How does an antibody grip a loop that mixes greasy side chains with charged and polar groups? Hydrophobic surface pays to be buried, but any polar group stripped of water needs a new partner. This is the problem posed by a site on the Costars family protein ABRACL from Xenopus laevis, made of one such loop and a lysine on a nearby helix.

Target: MNVDHEVNLLVGEIRRLGSKGNDGKFSVKFGVLFSDDKCANLFEALVGTLKAAKKRKIITYQGELLLQGVHDNVDIVLLQD

Starting antibody Fv: VH: QVQLQESGPGLVKPSETLSLTCTVSGFSVSSNVWHWVRQAPGKGLEWLGVIGYSGTTYYNTPFTSRLTISVDTSKNQFSLKLSSVTAADTAVYYCARDEDFYFEHWGQGTLVTVSS VL: EIVLTQSPDFQSVTPKEKVTITCRASQSVENLVHWYQQKPDQSPKLLIKHASELASGIPSRFSGSGSGTDFTLTINSLEAEDAATYYCQQLYSGQLTFGQGTKLEIK

Here is the predicted structure of the unmutated complex.
């Protein structure tokens, strides 16, 4: 699977599943992404895709590797329009 | 107001299983993430593991073969079992609530001594 | 594993002095370092979260700074009740670690 392709898809899913905060940026909880059926079909390894997107400064969230079932309430924030 | 209280036997024999319970008030045990941390006498803090939503667990690497953390939602409790203990497992054991990678709510701690 | 190394291990301090404690991570942890105070026979108490954010109810003489690998806890005018052991903590890459601790005593 091409990680570059998955990172591009991730932006759309954050907009679809998330909402704009007071800062005008879309955000979504990690648990919402992880539990979504469409995301499960789109991403081979969601946590790896998130790590790659953070490294590219397309998104931000606290930490490096998010633990499913533990970090479900971590905000994934989109850094681009 | 959140309160956590550890309970269990203060003395455990070598090779047996250390078993502790953390009773939670002020929060639902099932809607939060919980950790166990210990501190040997005169030593620093050591993380043992975490139990998250739906019972998902992650353990500190040295403990993966001996540690079990579980939740009892009917009693609003979560628990620790550490098997095959030795004197090196003598410590004060703390339960704590995960808030955002840090712990603002801790139990008071309970000393467990492993001795014949 | 990410090792957190604190300095100094021990410091004897005079009230009203400025005290600085450092925490160095073996690799970058961004700003995900938290500081705790622990007095004898008590559970740890959160002081600083995310390197620099003061926890609820903590006096403003406490402050934190740093990012990446180098972090600092500062007590700007030490009070007698600040005698305690201080720990830094991280959970960046799936394994939570604490620093070895720094004990402050009052002269």
């Amino acid at each position: 699977m091409n990680v570059d392709h998955e990172v591009n898809l991730l932006v759309g899913e954050i907009r679809r599943l998330g909402s704009k905060g007071n800062d005008g940026k879309f955000s979504v909880k990690f648990g919402v992404l992880f539990s979504d059926d469409k995301c499960a079909n789109l991403f081979e390894a969601l946590v790896g895709t998130l790590k790659a997107a953070k490294k590219r400064k397309i998104i931000t969230y606290q930490g490096e590797l998010l633990l499913q079932g533990v970090h479900d309430n971590v905000d994934i924030v989109l850094l681009q329009d | 107001q959140v309160q956590l209280q550890e309970s269990g036997p203060g003395l455990v024999k070598p090779s047996e299983t250390l078993s502790l319970t953390c009773t939670v008030s002020g929060f639902s045990v099932s809607s939060n993430v919980w950790h166990w941390v210990r501190q040997a006498p005169g030593k620093g803090l050591e993380w043992l593991g975490v139990i998250g939503y739906s019972g998902t667990t992650y353990y500190n690497t040295p403990f993966t073969s001996r540690l079990t953390i579980s939740v009892d939602t009917s009693k609003n409790q979560f628990s620790l079992k550490l098997s095959s203990v030795t004197a090196a497992d003598t410590a004060v054991y703390y339960c704590a609530r995960d808030e955002d990678f840090y712990f603002e709510h801790w139990g008071q701690g309970t000393l467990v001594t492993v001795s014949s | 594993e990410i090792v957190l190394t604190q300095s100094p291990d021990f410091q004897s301090v005079t009230p009203k002095e400025k005290v600085t404690i450092t925490c160095r991570a073996s690799q970058s942890v961004e700003n995900l370092v938290h500081w705790y105070q622990q007095k004898p026979d008590q559970s740890p108490k959160l002081l600083i979260k995310h390197a620099s954010e003061l926890a609820s109810g903590i006096p403003s003489r406490f402050s934190g700074s740093g990012s990446g690998t180098d972090f600092t806890l500062t007590i700007n005018s030490l009070e007698a009740e600040d005698a305690a052991t201080y720990y830094c903590q991280q959970l960046y890459s799936g394994q939570l670690t604490f620093g070895q601790g720094t004990k402050l005593e009052i002269k």

Binder residues are marked HC (heavy chain) or LC (light chain), and unmarked residues belong to the target. Numbering is sequential along each chain and follows no antibody scheme. The loop spans Y61 to V74, and the lysine is K54. Every structure and outcome here is computed, and none is measured. The starting design is the first running best.

Problem: LC E30W replaces a glutamate that forms a salt bridge with target K54. Would the binder be expected to hold on more firmly?

Solution: No, less firmly, by prediction. The variant has no reliable modelled pose, but tryptophan cannot supply a negative charge, so losing the ion pair is the likely cost.

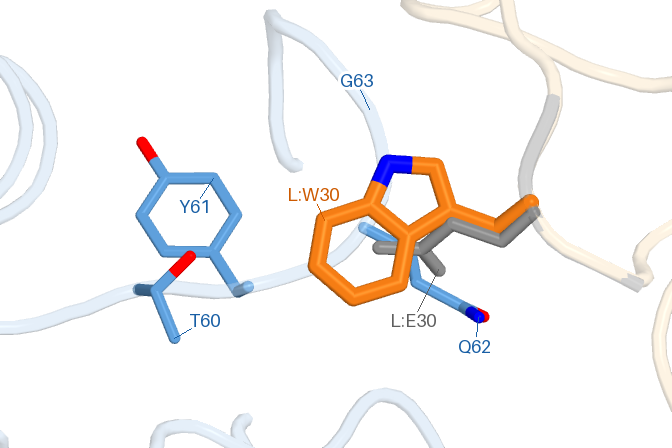
LC E30W near target T60, Y61, Q62 and G63, with the old binder overlaid on the new pose (old side chain gray, new orange, target blue). Throughout, dashed lines are the polar contacts of just the one model drawn; the discussion ignores those that don't recur across predictions.

Problem: LC L91 only grazes target H71. Should LC L91S go into an affinity-maturation round?

Solution: No; in this background it is predicted to undermine binding. The serine's placement is uncertain, and so faint an original contact does not explain the loss.

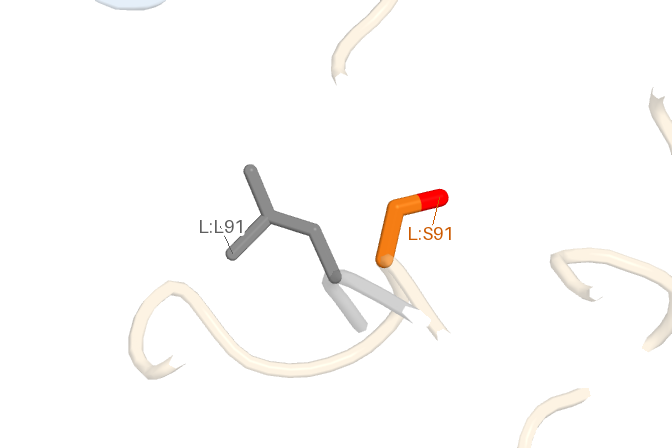
LC L91S, with the old binder overlaid on the new pose and no target residue near enough to draw.

Problem: HC Y58 lies against target L67 and V70 and hydrogen-bonds to the Q68 backbone, while HC F101 rests on Q62, H71 and V74. Imagine a variant with HC Y58K and HC F101Y. How would its predicted affinity compare?

Solution: It is computed to be lower, with no dependable structure. Either a charge or an added hydroxyl could be costly beside hydrophobic groups, and this variant cannot separate the two.

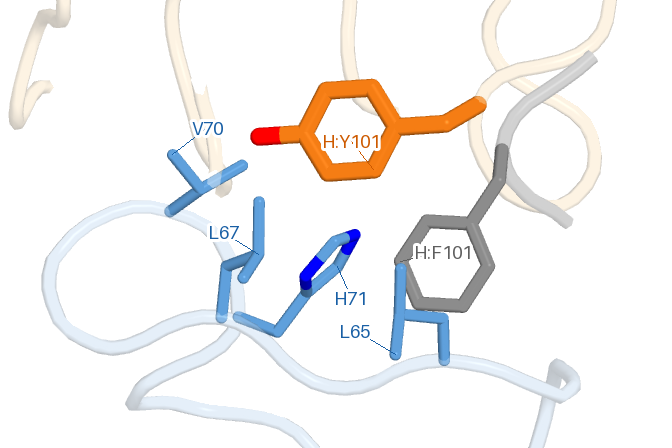
HC F101Y near target L65, L67, V70 and H71, with the old binder overlaid on the new pose.

Problem: HC Y58T alone removes the ring that covers L67 and V70. Rank it against the running best: which is predicted to bind more strongly?

Solution: The prediction favors the running best. The new contacts are uncertain, but threonine is probably too short to cover that hydrophobic patch.

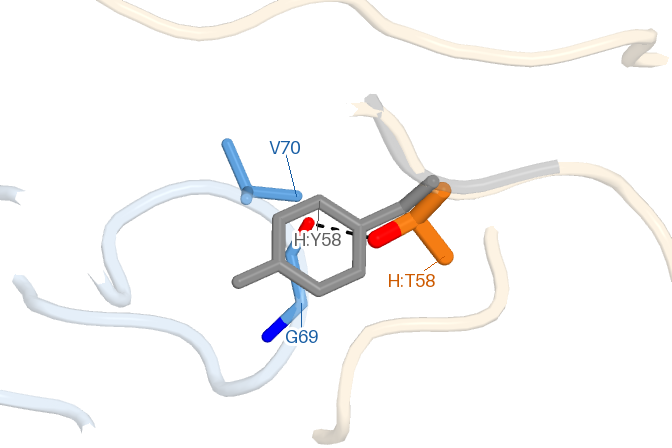
HC Y58T near target G69 and V70, with the old binder overlaid on the new pose.

Problem: A variant combines HC Y53N with LC N31K, LC L91S and LC L96P. HC Y53 sits against G69 and D72, shares a backbone hydrogen bond with G69 and bonds to N73. LC L91 grazes H71, and the other two have no stable target contact. Is affinity likely to rise or fall?

Solution: It is predicted to fall, and no trustworthy pose emerges. Lost aromatic packing or a proline distorting CDR-L3 could be responsible, but no single mutation can be blamed.

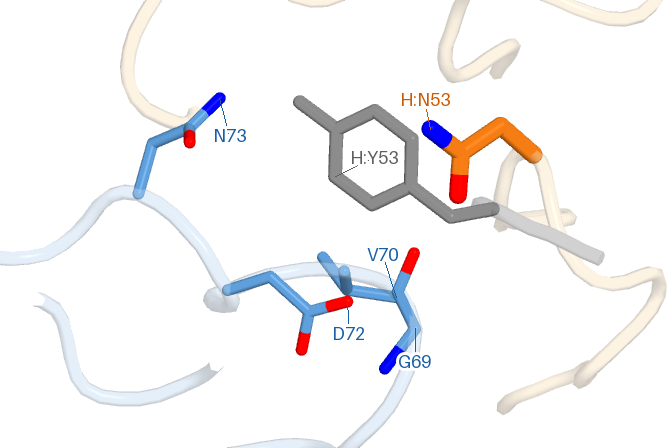
HC Y53N beside target G69, V70, D72 and N73.

Problem: LC L32, in CDR-L1, leans on target Q62. With LC L32H, would the modelled grip be firmer?

Solution: No, it is predicted to loosen. The geometry is unresolved, though a flat, polar imidazole may fit against the glutamine less well than leucine does.

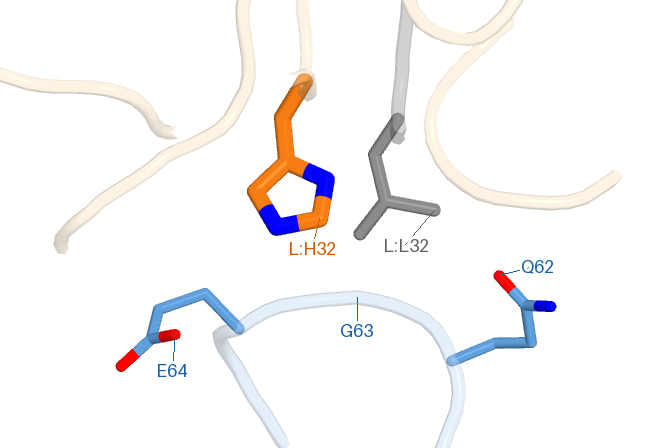
LC L32H beside target Q62, G63 and E64.

Problem: HC D100, in CDR-H3, just brushes Q62. Does HC D100H belong in a maturation round?

Solution: It is optional; predicted binding is about the same, and the running best stays. The pose is uncertain, but the aspartate's charge seems to contribute little.

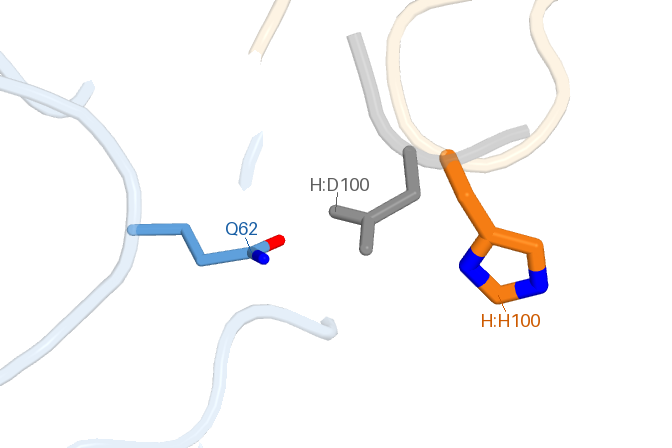
HC D100H beside target Q62.

Problem: LC H50, in CDR-L2, also makes only glancing contact with Q62. Imagine changing nothing but LC H50S. How would affinity compare?

Solution: It is predicted to be higher, and this variant becomes the running best. Serine touches Q62 just as lightly, so the contacts leave the gain unexplained.

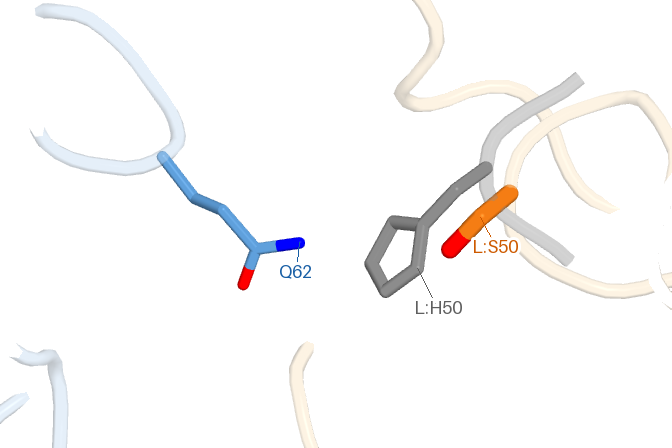
LC H50S beside target Q62.

Problem: HC G52 skims G69 and V70, and HC F101 rests on Q62, H71 and V74. Rank HC G52T plus HC F101K against the running best: which should bind more strongly?

Solution: The running best, by a wide predicted margin. The variant cannot be placed reliably. Threonine may crowd the target loop where glycine leaves room, while lysine trades an aromatic face for a charge that is costly to bury.

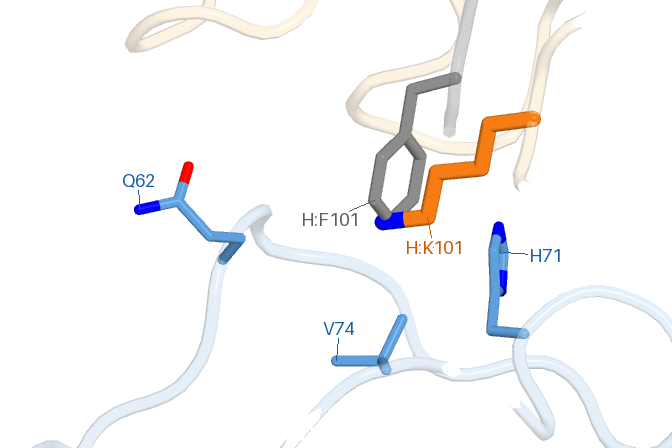
HC F101K beside target Q62, H71 and V74.

Problem: Assess whether HC S54G, HC D98Y, LC S50H and LC G94T together are likely to gain or lose affinity. Neither heavy-chain residue steadily touches the target, LC S50 brushes Q62, and LC G94 skims L65 and L67.

Solution: A gain is predicted, and all four carry forward, including the return to histidine. LC T94 now nestles against L65 and L67, HC Y98 grazes V70 and H71, and LC E30 adds a hydrogen bond to the G63 backbone. HC G54 makes no steady contact, and LC H50 brushes Q62. Better hydrophobic coverage is a plausible reason, though the credit belongs to the set.

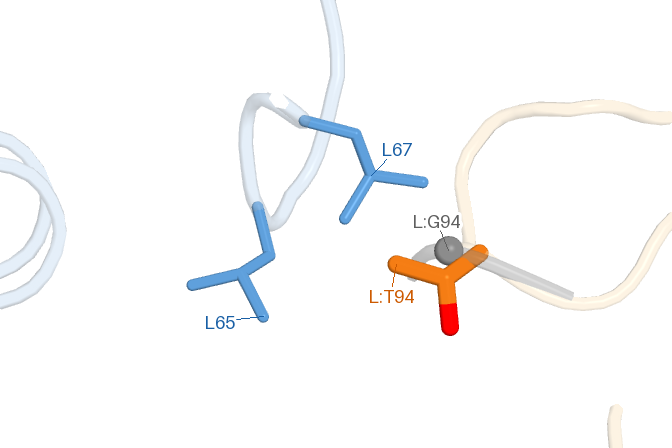
LC G94T beside target L65 and L67.

Problem: LC E30 now engages both K54 and the G63 backbone. Would LC E30T be expected to hold the target more firmly?

Solution: No, far less firmly in the prediction. No reliable pose is available, but short, neutral threonine cannot form the salt bridge. Together with the tryptophan result, this points to charge and reach as the needs here.

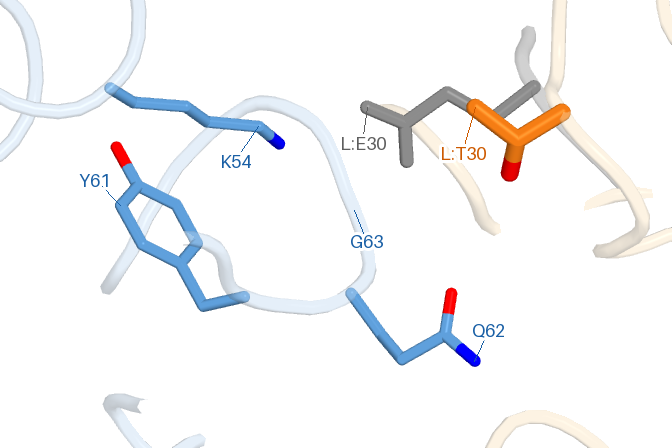
LC E30T beside target K54, Y61, Q62 and G63.

Problem: HC E104, in CDR-H3, has no lasting contact with the target. Should HC E104D go into a maturation round?

Solution: Yes; it is predicted to boost binding and joins the running best. Aspartate makes no lasting contact either, so the interface offers no explanation. An indirect effect on loop shape is possible.

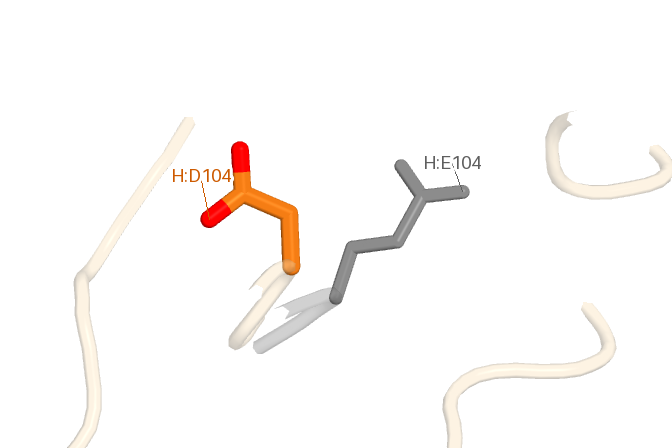
HC E104D, with no target residue near enough to draw.

Problem: HC G54 has no steady partner on the target, and HC Y98 grazes V70 and H71. Picture a variant with HC G54K and HC Y98D. How would its affinity compare?

Solution: It is predicted to be lower. Neither new residue holds a target contact. HC T56 gains packing against G69 but loses its bond to Q68, while HC V50 parts from V70 and HC F101 from G63. Removing the tyrosine may loosen the pocket around V70, though the lysine could also contribute.

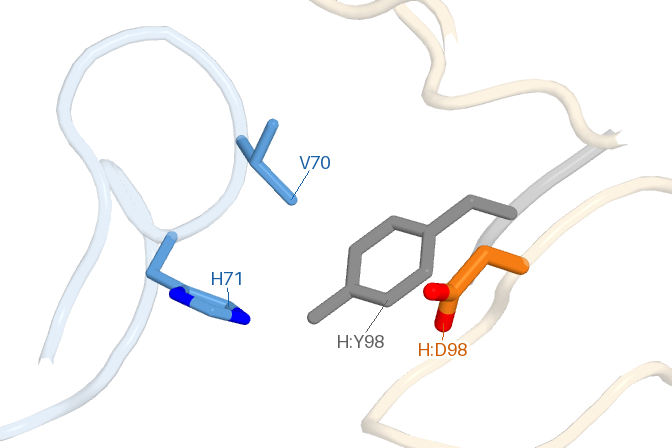
HC Y98D beside target V70 and H71.

Problem: HC T56 hydrogen-bonds to Q68, and LC T94 lies against L65 and L67. Is a variant with HC T56R and LC T94V likely to gain or lose affinity?

Solution: It is predicted to gain, and both mutations are kept. HC R56 retains the Q68 bond and also lies along Q68 and G69. LC V94 contacts L67, and LC S93 picks up a hydrogen bond to E64. Arginine's reach and valine's fully nonpolar side chain may each help.

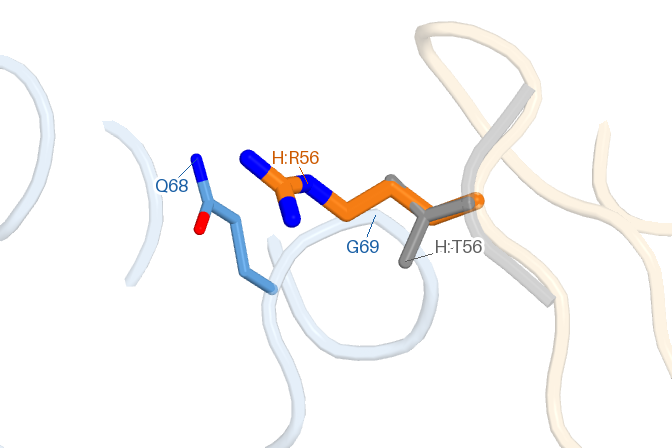
HC T56R beside target Q68 and G69.

Problem: In the present running best, LC L91 has no steady target contact. Would LC L91S give a firmer modelled hold here?

Solution: Yes, a firmer hold is predicted, and the mutation is kept. Serine makes no steady contact itself, but HC Y98 settles onto V70 and LC V94 onto L65, while HC F101 loses G63 and LC S93 its bond to E64. Since the same mutation fares worse in the starting design, the smaller residue may help only when these newer side chains are there to repack.

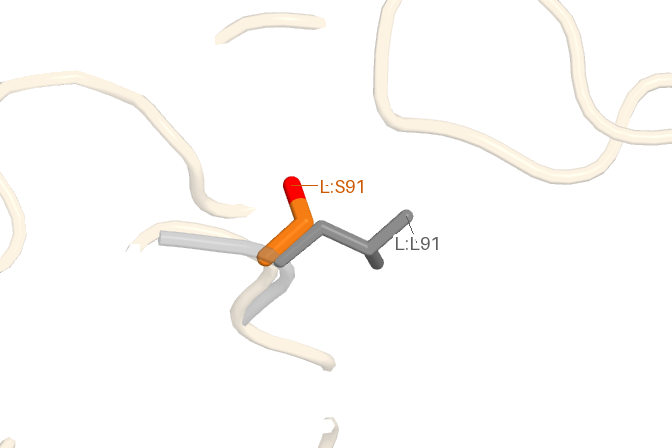
LC L91S, with no target residue within drawing range.

Problem: HC Y58 still covers L67 and V70 and bonds to the Q68 backbone. Rank HC Y58W against the running best: which is expected to bind more strongly?

Solution: Neither; they are predicted to be about equivalent, so tyrosine stays. Tryptophan keeps only the L67 contact, while HC Y53 gains a hydrogen bond to N73 and LC H50 one to Q62. These may compensate, and a large ring seems to serve where threonine does not.

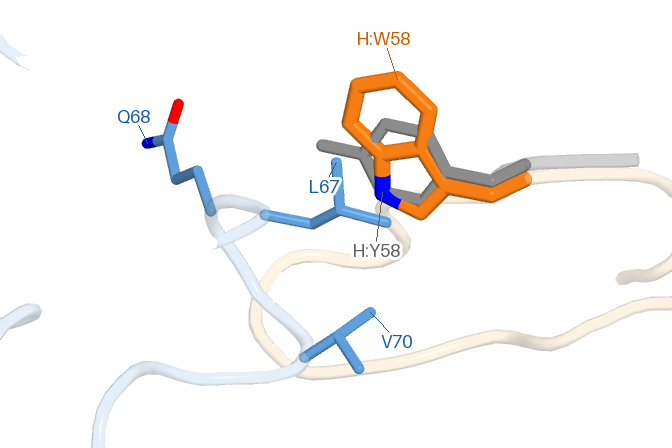
HC Y58W beside target L67, Q68 and V70.

The overall best design differs from the start by HC S54G, HC T56R, HC D98Y, HC E104D, LC L91S and LC G94V. It ranks far above the start in predicted binding, and its interface is modelled with confidence.

Final design: VH: QVQLQESGPGLVKPSETLSLTCTVSGFSVSSNVWHWVRQAPGKGLEWLGVIGYGGRTYYNTPFTSRLTISVDTSKNQFSLKLSSVTAADTAVYYCARYEDFYFDHWGQGTLVTVSS VL: EIVLTQSPDFQSVTPKEKVTITCRASQSVENLVHWYQQKPDQSPKLLIKHASELASGIPSRFSGSGSGTDFTLTINSLEAEDAATYYCQQSYSVQLTFGQGTKLEIK

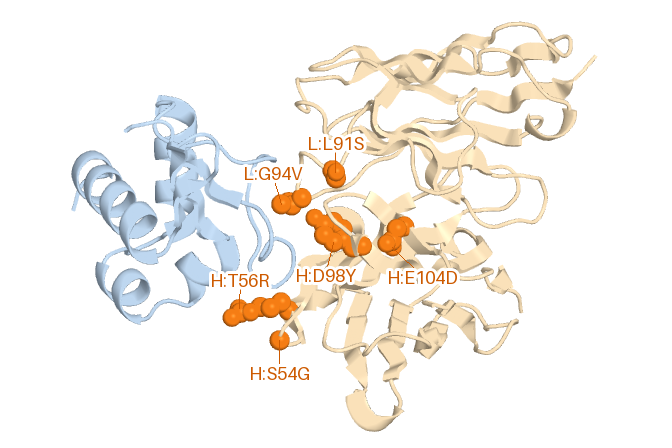
The whole final complex, with the target pale blue, the binder pale orange and side chains that differ from the start as orange spheres.

The predictions favor a binder that covers the loop's hydrophobic residues with aromatic and aliphatic side chains. HC V33, HC V50, HC Y58 and HC Y98 surround target V70, LC V94 covers L65 and L67, and HC F101 spans Q62, H71 and V74. HC position 58, which also meets L67, accepts tyrosine or tryptophan.

Around that core, they favor matched polar partners: an acid at LC E30 for K54 and the G63 backbone, and a long hydrogen-bond donor at HC R56 for Q68. HC Y53 and LC Y92 combine packing with backbone hydrogen bonds to G69 and E64 respectively, while LC N31 and LC L32 attend to Q62.

They disfavor removing the charge at LC 30, shrinking the ring at HC 58 and placing histidine at LC 32. Replacing HC G52, HC Y53 or HC F101 also looks risky, though that evidence comes only from combined mutations. Positions with little direct contact, such as LC 91, are best judged afresh whenever the surrounding interface changes.